The target was a bacterial metallo-beta-lactamase domain-containing protein.

Target sequence: MEGHDLVIIDAGHTDTAVSTCLYVPSAGLLVGGDVVYNGIHVYLGETDLRTRRDWIETLDRIESLSPTAVVAGHKKPDNQDAPGIIAETRQYLRDFDELNRSTSTAHELYEAMLARHPDRANPGSLWEASNAVKKQP

Starting nanobody, numbered sequentially along the chain: QVQLAESGGGLVQPGGSLRLSCSASGGTFGIMGTGWYRQAPGKQRELVASIFSDDGDETNYADSVKGRFTISRDNVEKRVYLEMNNLKPEDTAVYYCNARTWDYAYWGQGTQVTVSS

Folding the sequences together gives this model.
Amino acid sequence: MEGHDLVIIDAGHTDTAVSTCLYVPSAGLLVGGDVVYNGIHVYLGETDLRTRRDWIETLDRIESLSPTAVVAGHKKPDNQDAPGIIAETRQYLRDFDELNRSTSTAHELYEAMLARHPDRANPGSLWEASNAVKKQP
Amino acid sequence: QVQLAESGGGLVQPGGSLRLSCSASGGTFGIMGTGWYRQAPGKQRELVASIFSDDGDETNYADSVKGRFTISRDNVEKRVYLEMNNLKPEDTAVYYCNARTWDYAYWGQGTQVTVSS
Repeated sequence: MEGHDLVIIDAGHTDTAVSTCLYVPSAGLLVGGDVVYNGIHVYLGETDLRTRRDWIETLDRIESLSPTAVVAGHKKPDNQDAPGIIAETRQYLRDFDELNRSTSTAHELYEAMLARHPDRANPGSLWEASNAVKKQP
Repeated sequence: QVQLAESGGGLVQPGGSLRLSCSASGGTFGIMGTGWYRQAPGKQRELVASIFSDDGDETNYADSVKGRFTISRDNVEKRVYLEMNNLKPEDTAVYYCNARTWDYAYWGQGTQVTVSS
């Protein structure tokens, strides 16, 4: 990283409180931290509709930088640091919002999301998120 | 590691019955739930039936199979079963056994069920 410009991107609230990304324009590299997930069930237990919408907007912003590599803070072993994980994270958030609206219980939401995303690791995070969101007013 | 193997699929006429079996081997610590899912060509994988291993012995069924399918398990033999009755052409799919822990979801290779009209 010697001699490269570094761009710090404030990402706001994502899976937890304040998150940031690091972008290295000369390398086309985005270090996404907690903003992107790579093959892992996204922890949404501390989010609501507004913060998930804001998260999607952040994903749109970092995607517009057209990175050639994206490093997630939460990554399934052996997955590639592909830029497509930005879009995959966005789709996961959209699916969660969709299925939350169409299900009544945490168990139903959990099972529906697990079926929609069968290859993601760490389904325990999904179970926690499903319980948290179904308890929200 | 949990290894899952399905059996019992095949060709059956509408109105017929099949019993799917899923065997589990390897370490079974921390299994939170087990179940059956299915995927028809061109469609997303969907829940068919599940048993949640929390303190409540809860079962869930997809609306499309309620009253026709029954999930059960044998903890001594480490098997999960799906009894399918009154089968319909729309039940045609590859059926997958699933087990999950906090860290992983495990899937079998799938067994084909074909209900000829």

All the structures and binding effects described here were computed, and none was measured.

We began with F52S, in the nanobody's CDR2, and the calculation strongly disfavored it. Phe52 had rested against His107 and Trp127 of the target, and with serine in its place the complex could not be modelled with confidence. A small polar side chain offers little surface to two rings, so the edit probably removed an anchor. The starting design remained the current lead.

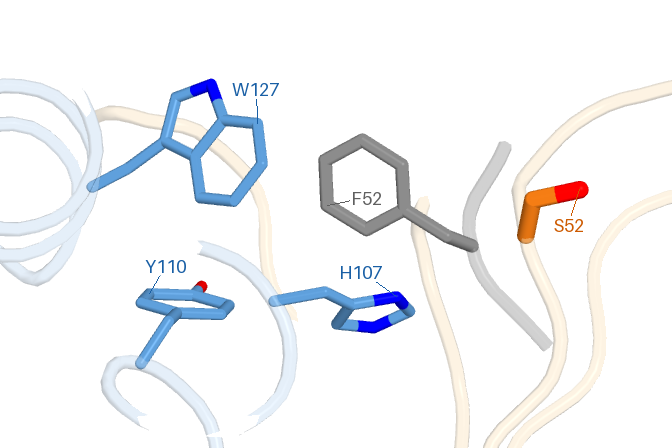
F52S overlaid on the earlier pose beside target His107, Tyr110 and Trp127, with the old side chain gray, the new one orange and the target's residues blue. Only one of the repeated predictions is pictured each time, with dashes for its possible hydrogen bonds; the text follows the consensus of the predictions, so the two can differ.

The second step, R100I in CDR3, was disfavored. Arg100 had lain along the target's Tyr110 and Leu114 and formed a salt bridge with its Glu111. Isoleucine kept the contact with Leu114 and reached Pro123, but gave up the other two, and the nanobody's Tyr37 also lost its hydrogen bond to Glu111. Whatever isoleucine offered apparently did not make up for these losses.

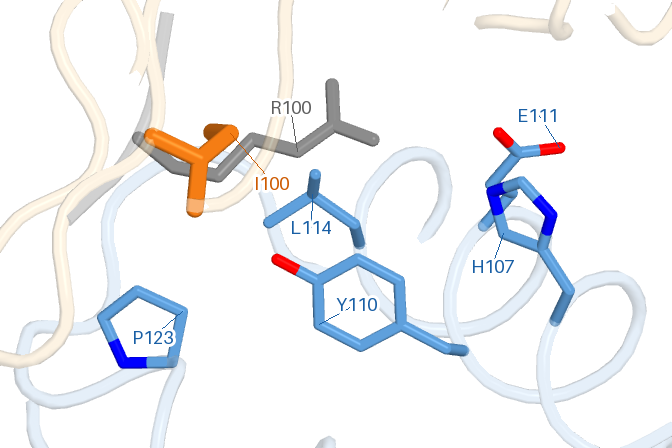
R100I with target His107, Tyr110, Glu111, Leu114 and Pro123.

Next door came T101Y, which the calculation also disfavored. Thr101 had only grazed the target's Pro123 and Gly124, and tyrosine grazed Pro123 alone. The large ring found no new partner, but so small a change in contacts does not really explain the decline.

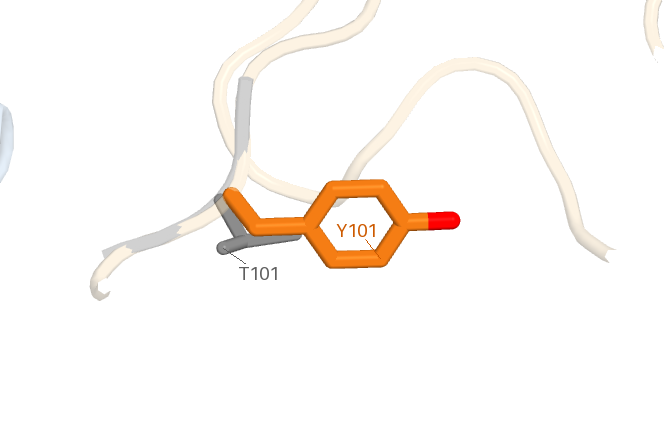
T101Y, with no target residue near enough to be drawn.

Further along CDR3, D103K left the prediction essentially unchanged. Asp103 had made a backbone-to-backbone hydrogen bond with the target's Asn122, and lysine made the same bond. Any residue with a suitably placed main chain can do that, which is probably why even a reversal of charge was tolerated. With nothing gained, we kept aspartate.

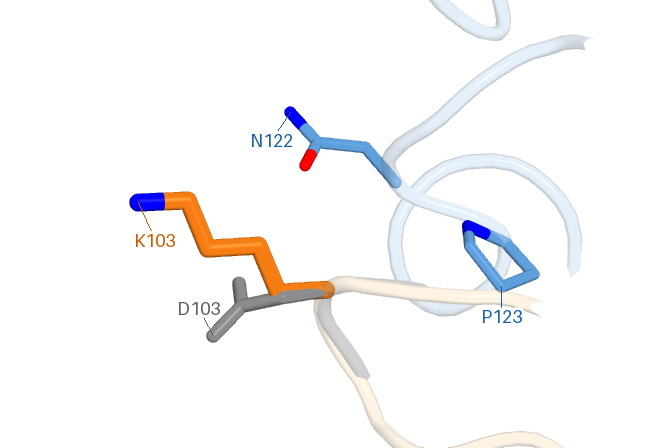
D103K with target Asn122 and Pro123.

Back in CDR2, S50R was heavily disfavored. Ser50 had been hydrogen-bonded to the target's Glu111, while the arginine variant yielded no reliable model of the complex. Arginine and glutamate look like natural partners, but a site that a short serine can already reach may have no room for a long side chain.

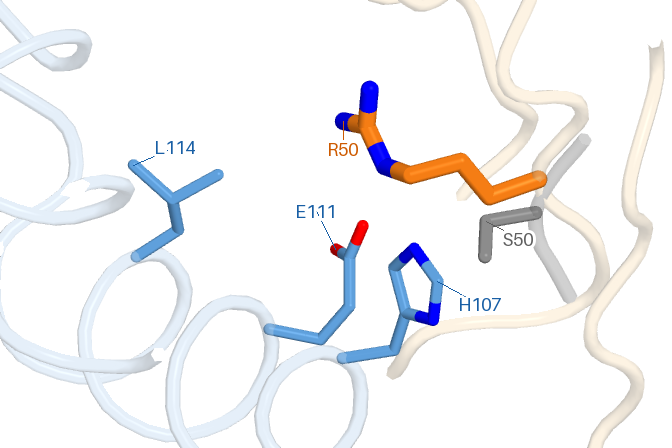
S50R with target His107, Glu111 and Leu114.

At the next step, Y104N in CDR3, the calculation showed no real preference. Tyr104 had brushed the target's Asn122 and Pro123, and asparagine brushed those two and Ala121. In this design the ring seemed to contribute little, so one light touch replaced another. The starting sequence was still the current lead.

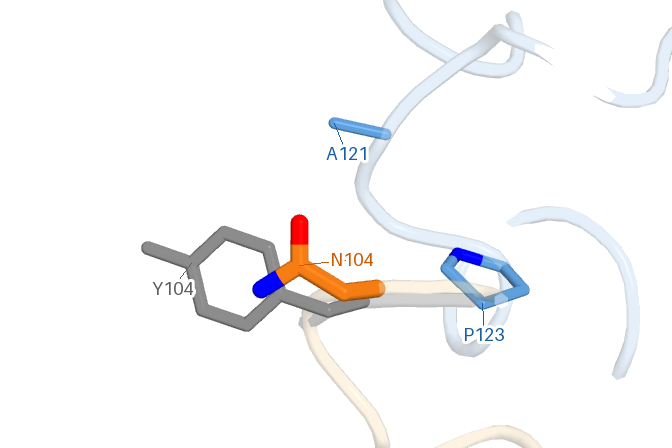
Y104N with target Ala121 and Pro123.

Then came R100P, which was strongly favored by the calculation. Arginine's packing and its salt bridge to the target's Glu111 gave way to glancing contacts with Tyr110, Leu114 and Pro123, and the nanobody's Tyr37 again lost its bond to Glu111. The gains appeared in CDR1, where Met32 now packed against the target's Tyr110 and Pro123 and formed a hydrogen bond from its own backbone to Tyr110.

Compare this with isoleucine, which gave up the same polar contacts but brought no such gains. Simply removing arginine was therefore not enough. Proline is compact and restricts the backbone, and it may have shaped CDR3 so that Met32 could settle more closely on the target. This variant became the current lead.

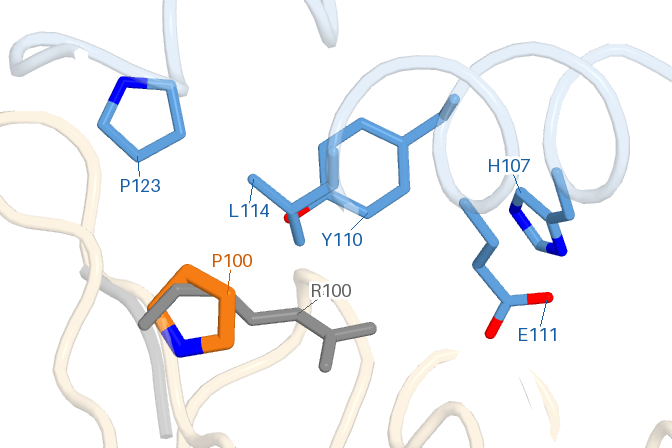
R100P with target His107, Tyr110, Glu111, Leu114 and Pro123.

On that background, I31R in CDR1 was favored. Isoleucine and arginine both made only marginal contact with the target's Trp127. Elsewhere, Met32 stopped packing against the target's Tyr110, Arg45 lost its contact with Pro118, and Glu58 lost a hydrogen bond to His107. A charged residue may suit a position at the edge of an interface, but the contacts do not account for the improvement. The current lead now carried both R100P and I31R.

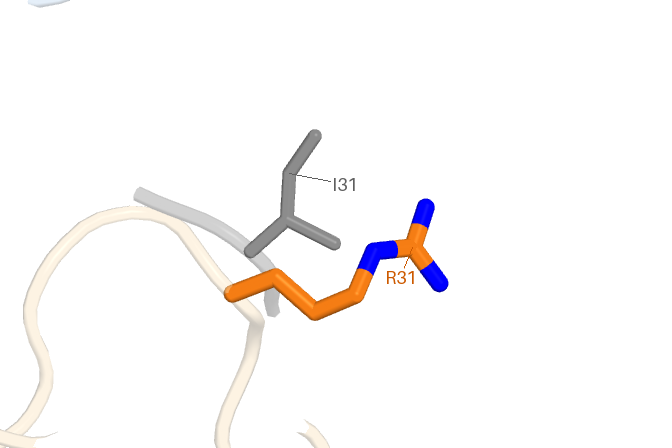
I31R, with no target residue close enough to appear.

The following step was F52V, and the calculation disfavored it by a wide margin. In the current lead, Phe52 sat against the target's His107, Tyr110, Glu111 and Trp127, whereas valine gave no dependable pose. Since valine is nonpolar and fared badly just as serine had, hydrophobicity alone seemed insufficient. The reach and flat face of the ring probably mattered.

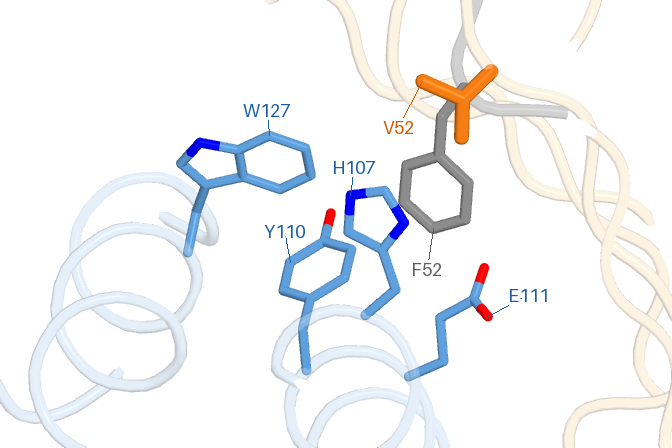
F52V overlaid on the earlier pose, with target His107, Tyr110, Glu111 and Trp127.

Y104H, in CDR3, was strongly disfavored. By now Tyr104 packed against the target's Ala121. Histidine merely skimmed Pro123, and the bond between the Met32 backbone and the target's Tyr110 disappeared too. Recall that asparagine had been neutral here, but in the starting design, where tyrosine was only loosely engaged. The position may have become more demanding as the interface changed, although asparagine was not retested.

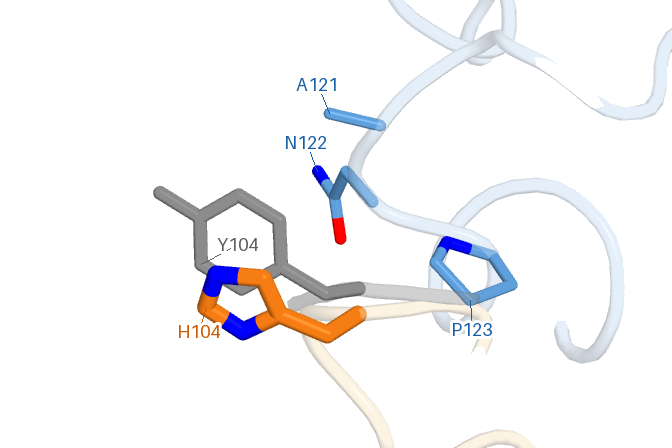
Y104H with target Ala121, Asn122 and Pro123.

We returned to CDR2 with F52R, which the calculation sharply disfavored. Where phenylalanine had bridged the target's His107, Tyr110, Glu111 and Trp127, arginine left the binding mode uncertain. It has length, and in principle it can pair with glutamate or stack on aromatic rings. Taken with serine and valine, the result suggested that this patch prefers a broad, uncharged ring.

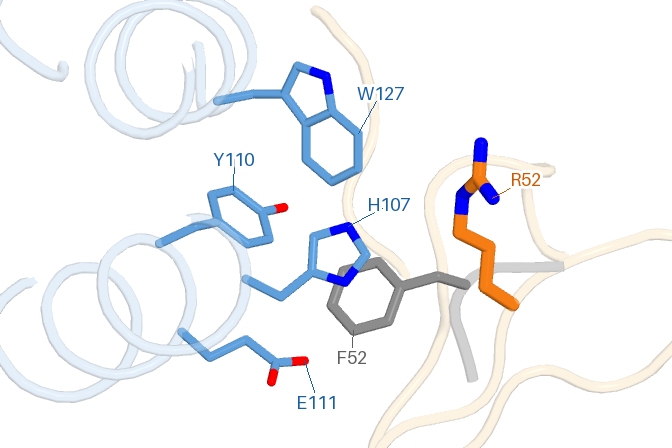
F52R overlaid on the earlier pose, with target His107, Tyr110, Glu111 and Trp127.

With Y104I, the outcome was a design strongly disfavored relative to the current lead. Tyrosine had leaned on the target's Ala121, and no trustworthy complex emerged with isoleucine. Neither a smaller ring nor a branched hydrocarbon had replaced it, so in this background tyrosine's size and shape probably suited the target's loop.

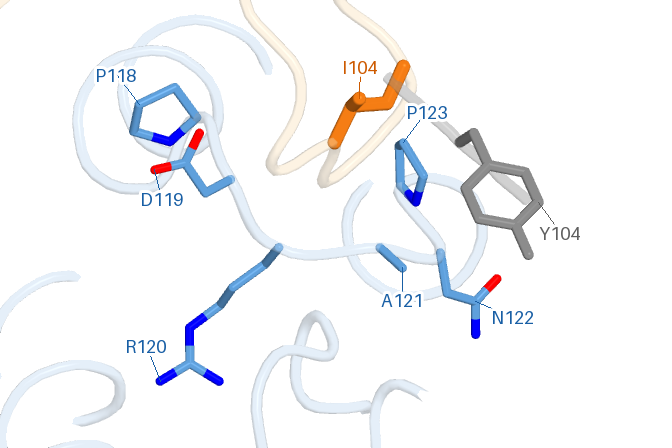
Y104I overlaid on the earlier pose, with the target stretch from Pro118 to Pro123.

N98H, at the base of CDR3, was heavily disfavored by the calculation. Asn98 had hardly reached the target's Leu114. Histidine hydrogen-bonded to the target's Tyr110 and packed against both Tyr110 and Trp127, which sounds attractive until we notice that the nanobody had adopted a different pose. The bulkier ring may not have fitted the original arrangement, and its new contacts came with a poorer prediction overall.

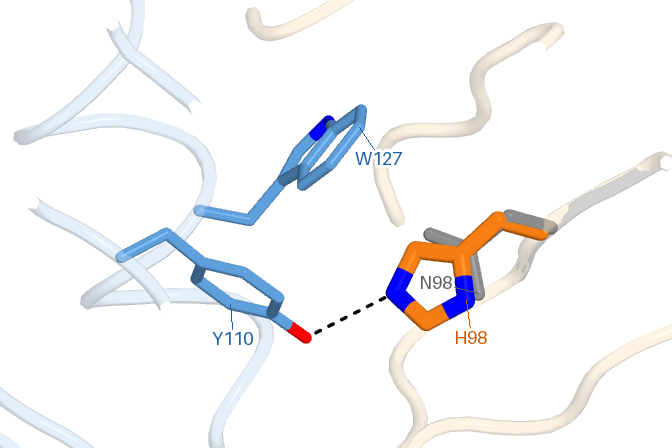
N98H with target Tyr110 and Trp127, the old binder overlaid on the new pose.

The calculation strongly disfavored T101P. Threonine had been in only faint contact with the target's Pro123 and Gly124, yet with proline the nanobody could not be placed confidently. The nanobody's next residues, Trp102 and Asp103, bonded through their backbones to the target's Gly124 and Asn122, and a second consecutive proline may have bent the loop out of register. Since tyrosine had also been disfavored, Thr101 might matter more for loop shape than for contact.

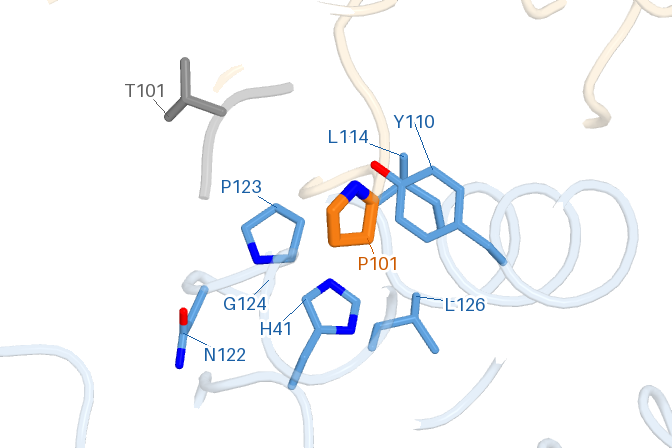
T101P overlaid on the earlier pose, with target residues including Tyr110, Leu114, Asn122, Pro123 and Gly124.

S50K, in CDR2, was disfavored. Serine's hydrogen bond to the target's Glu111 was replaced by simple packing, and lysine formed no salt bridge. The nanobody's Tyr37 gained a hydrogen bond to the Glu111 backbone and its Asn60 packed against that residue, but these did not compensate. As with arginine, a long basic side chain seemed a poor fit, so serine stayed.

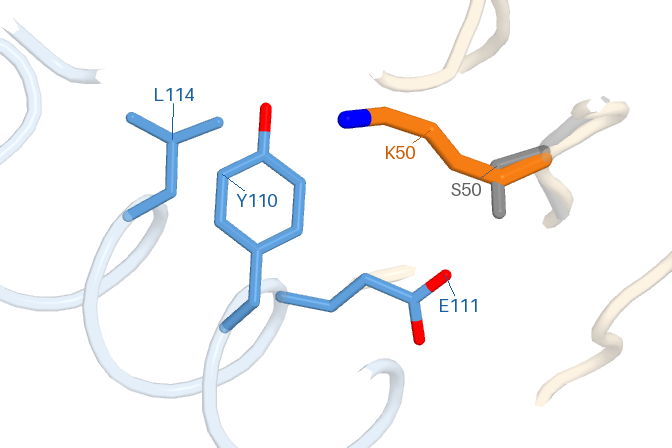
S50K with target Tyr110, Glu111 and Leu114.

The best design overall was thus the starting nanobody with R100P and I31R. The calculation strongly favored it over the start, and its interface was predicted with confidence.

Final sequence: QVQLAESGGGLVQPGGSLRLSCSASGGTFGRMGTGWYRQAPGKQRELVASIFSDDGDETNYADSVKGRFTISRDNVEKRVYLEMNNLKPEDTAVYYCNAPTWDYAYWGQGTQVTVSS

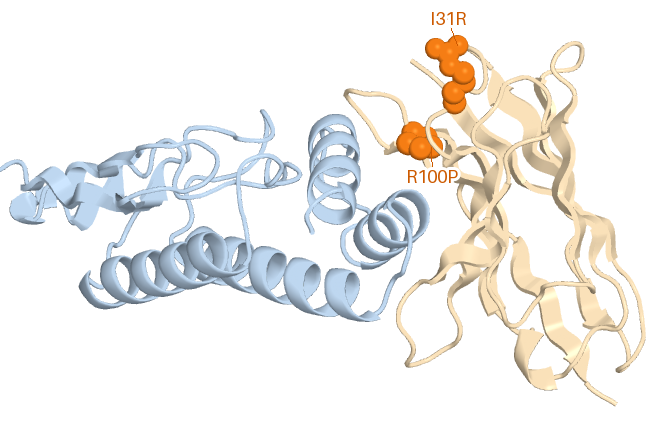
The whole final complex, with the target pale blue, the nanobody pale orange and the side chains that differ from the start as orange spheres.

So what does this target want from a binder? On its helical face, the predictions favor phenylalanine at nanobody position 52, spanning the target's His107, Tyr110, Glu111 and Trp127, and a small hydrogen-bonding serine at 50, facing Glu111. They favor proline at 100, which was accompanied by closer contact between the nanobody's Met32 and the target's Tyr110 and Pro123. Arginine is preferred to isoleucine at 31, for reasons that remain unclear.

Along the target's loop and the helix that follows, the models rely on backbone bonds from the nanobody's Trp102 and Asp103 to Gly124 and Asn122, with either charge tolerated at 103 in the starting design. The predictions favor keeping threonine at 101 and, in the final design, tyrosine at 104 against the target's Ala121. Framework residues complete the modelled interface, including Tyr37, Leu47 and Asn60 at the target's Glu111, Gln44 at Arg116, and Trp107 at Pro118, though no edit tested them.

The predictions argue against losing the ring at 52, placing long basic residues at 50, or introducing histidine at 98, isoleucine at 100, tyrosine or proline at 101, or histidine or isoleucine at 104. Overall, they appear to favor close fit and a well-shaped CDR3 over attempts to match the charge of the target's Glu111.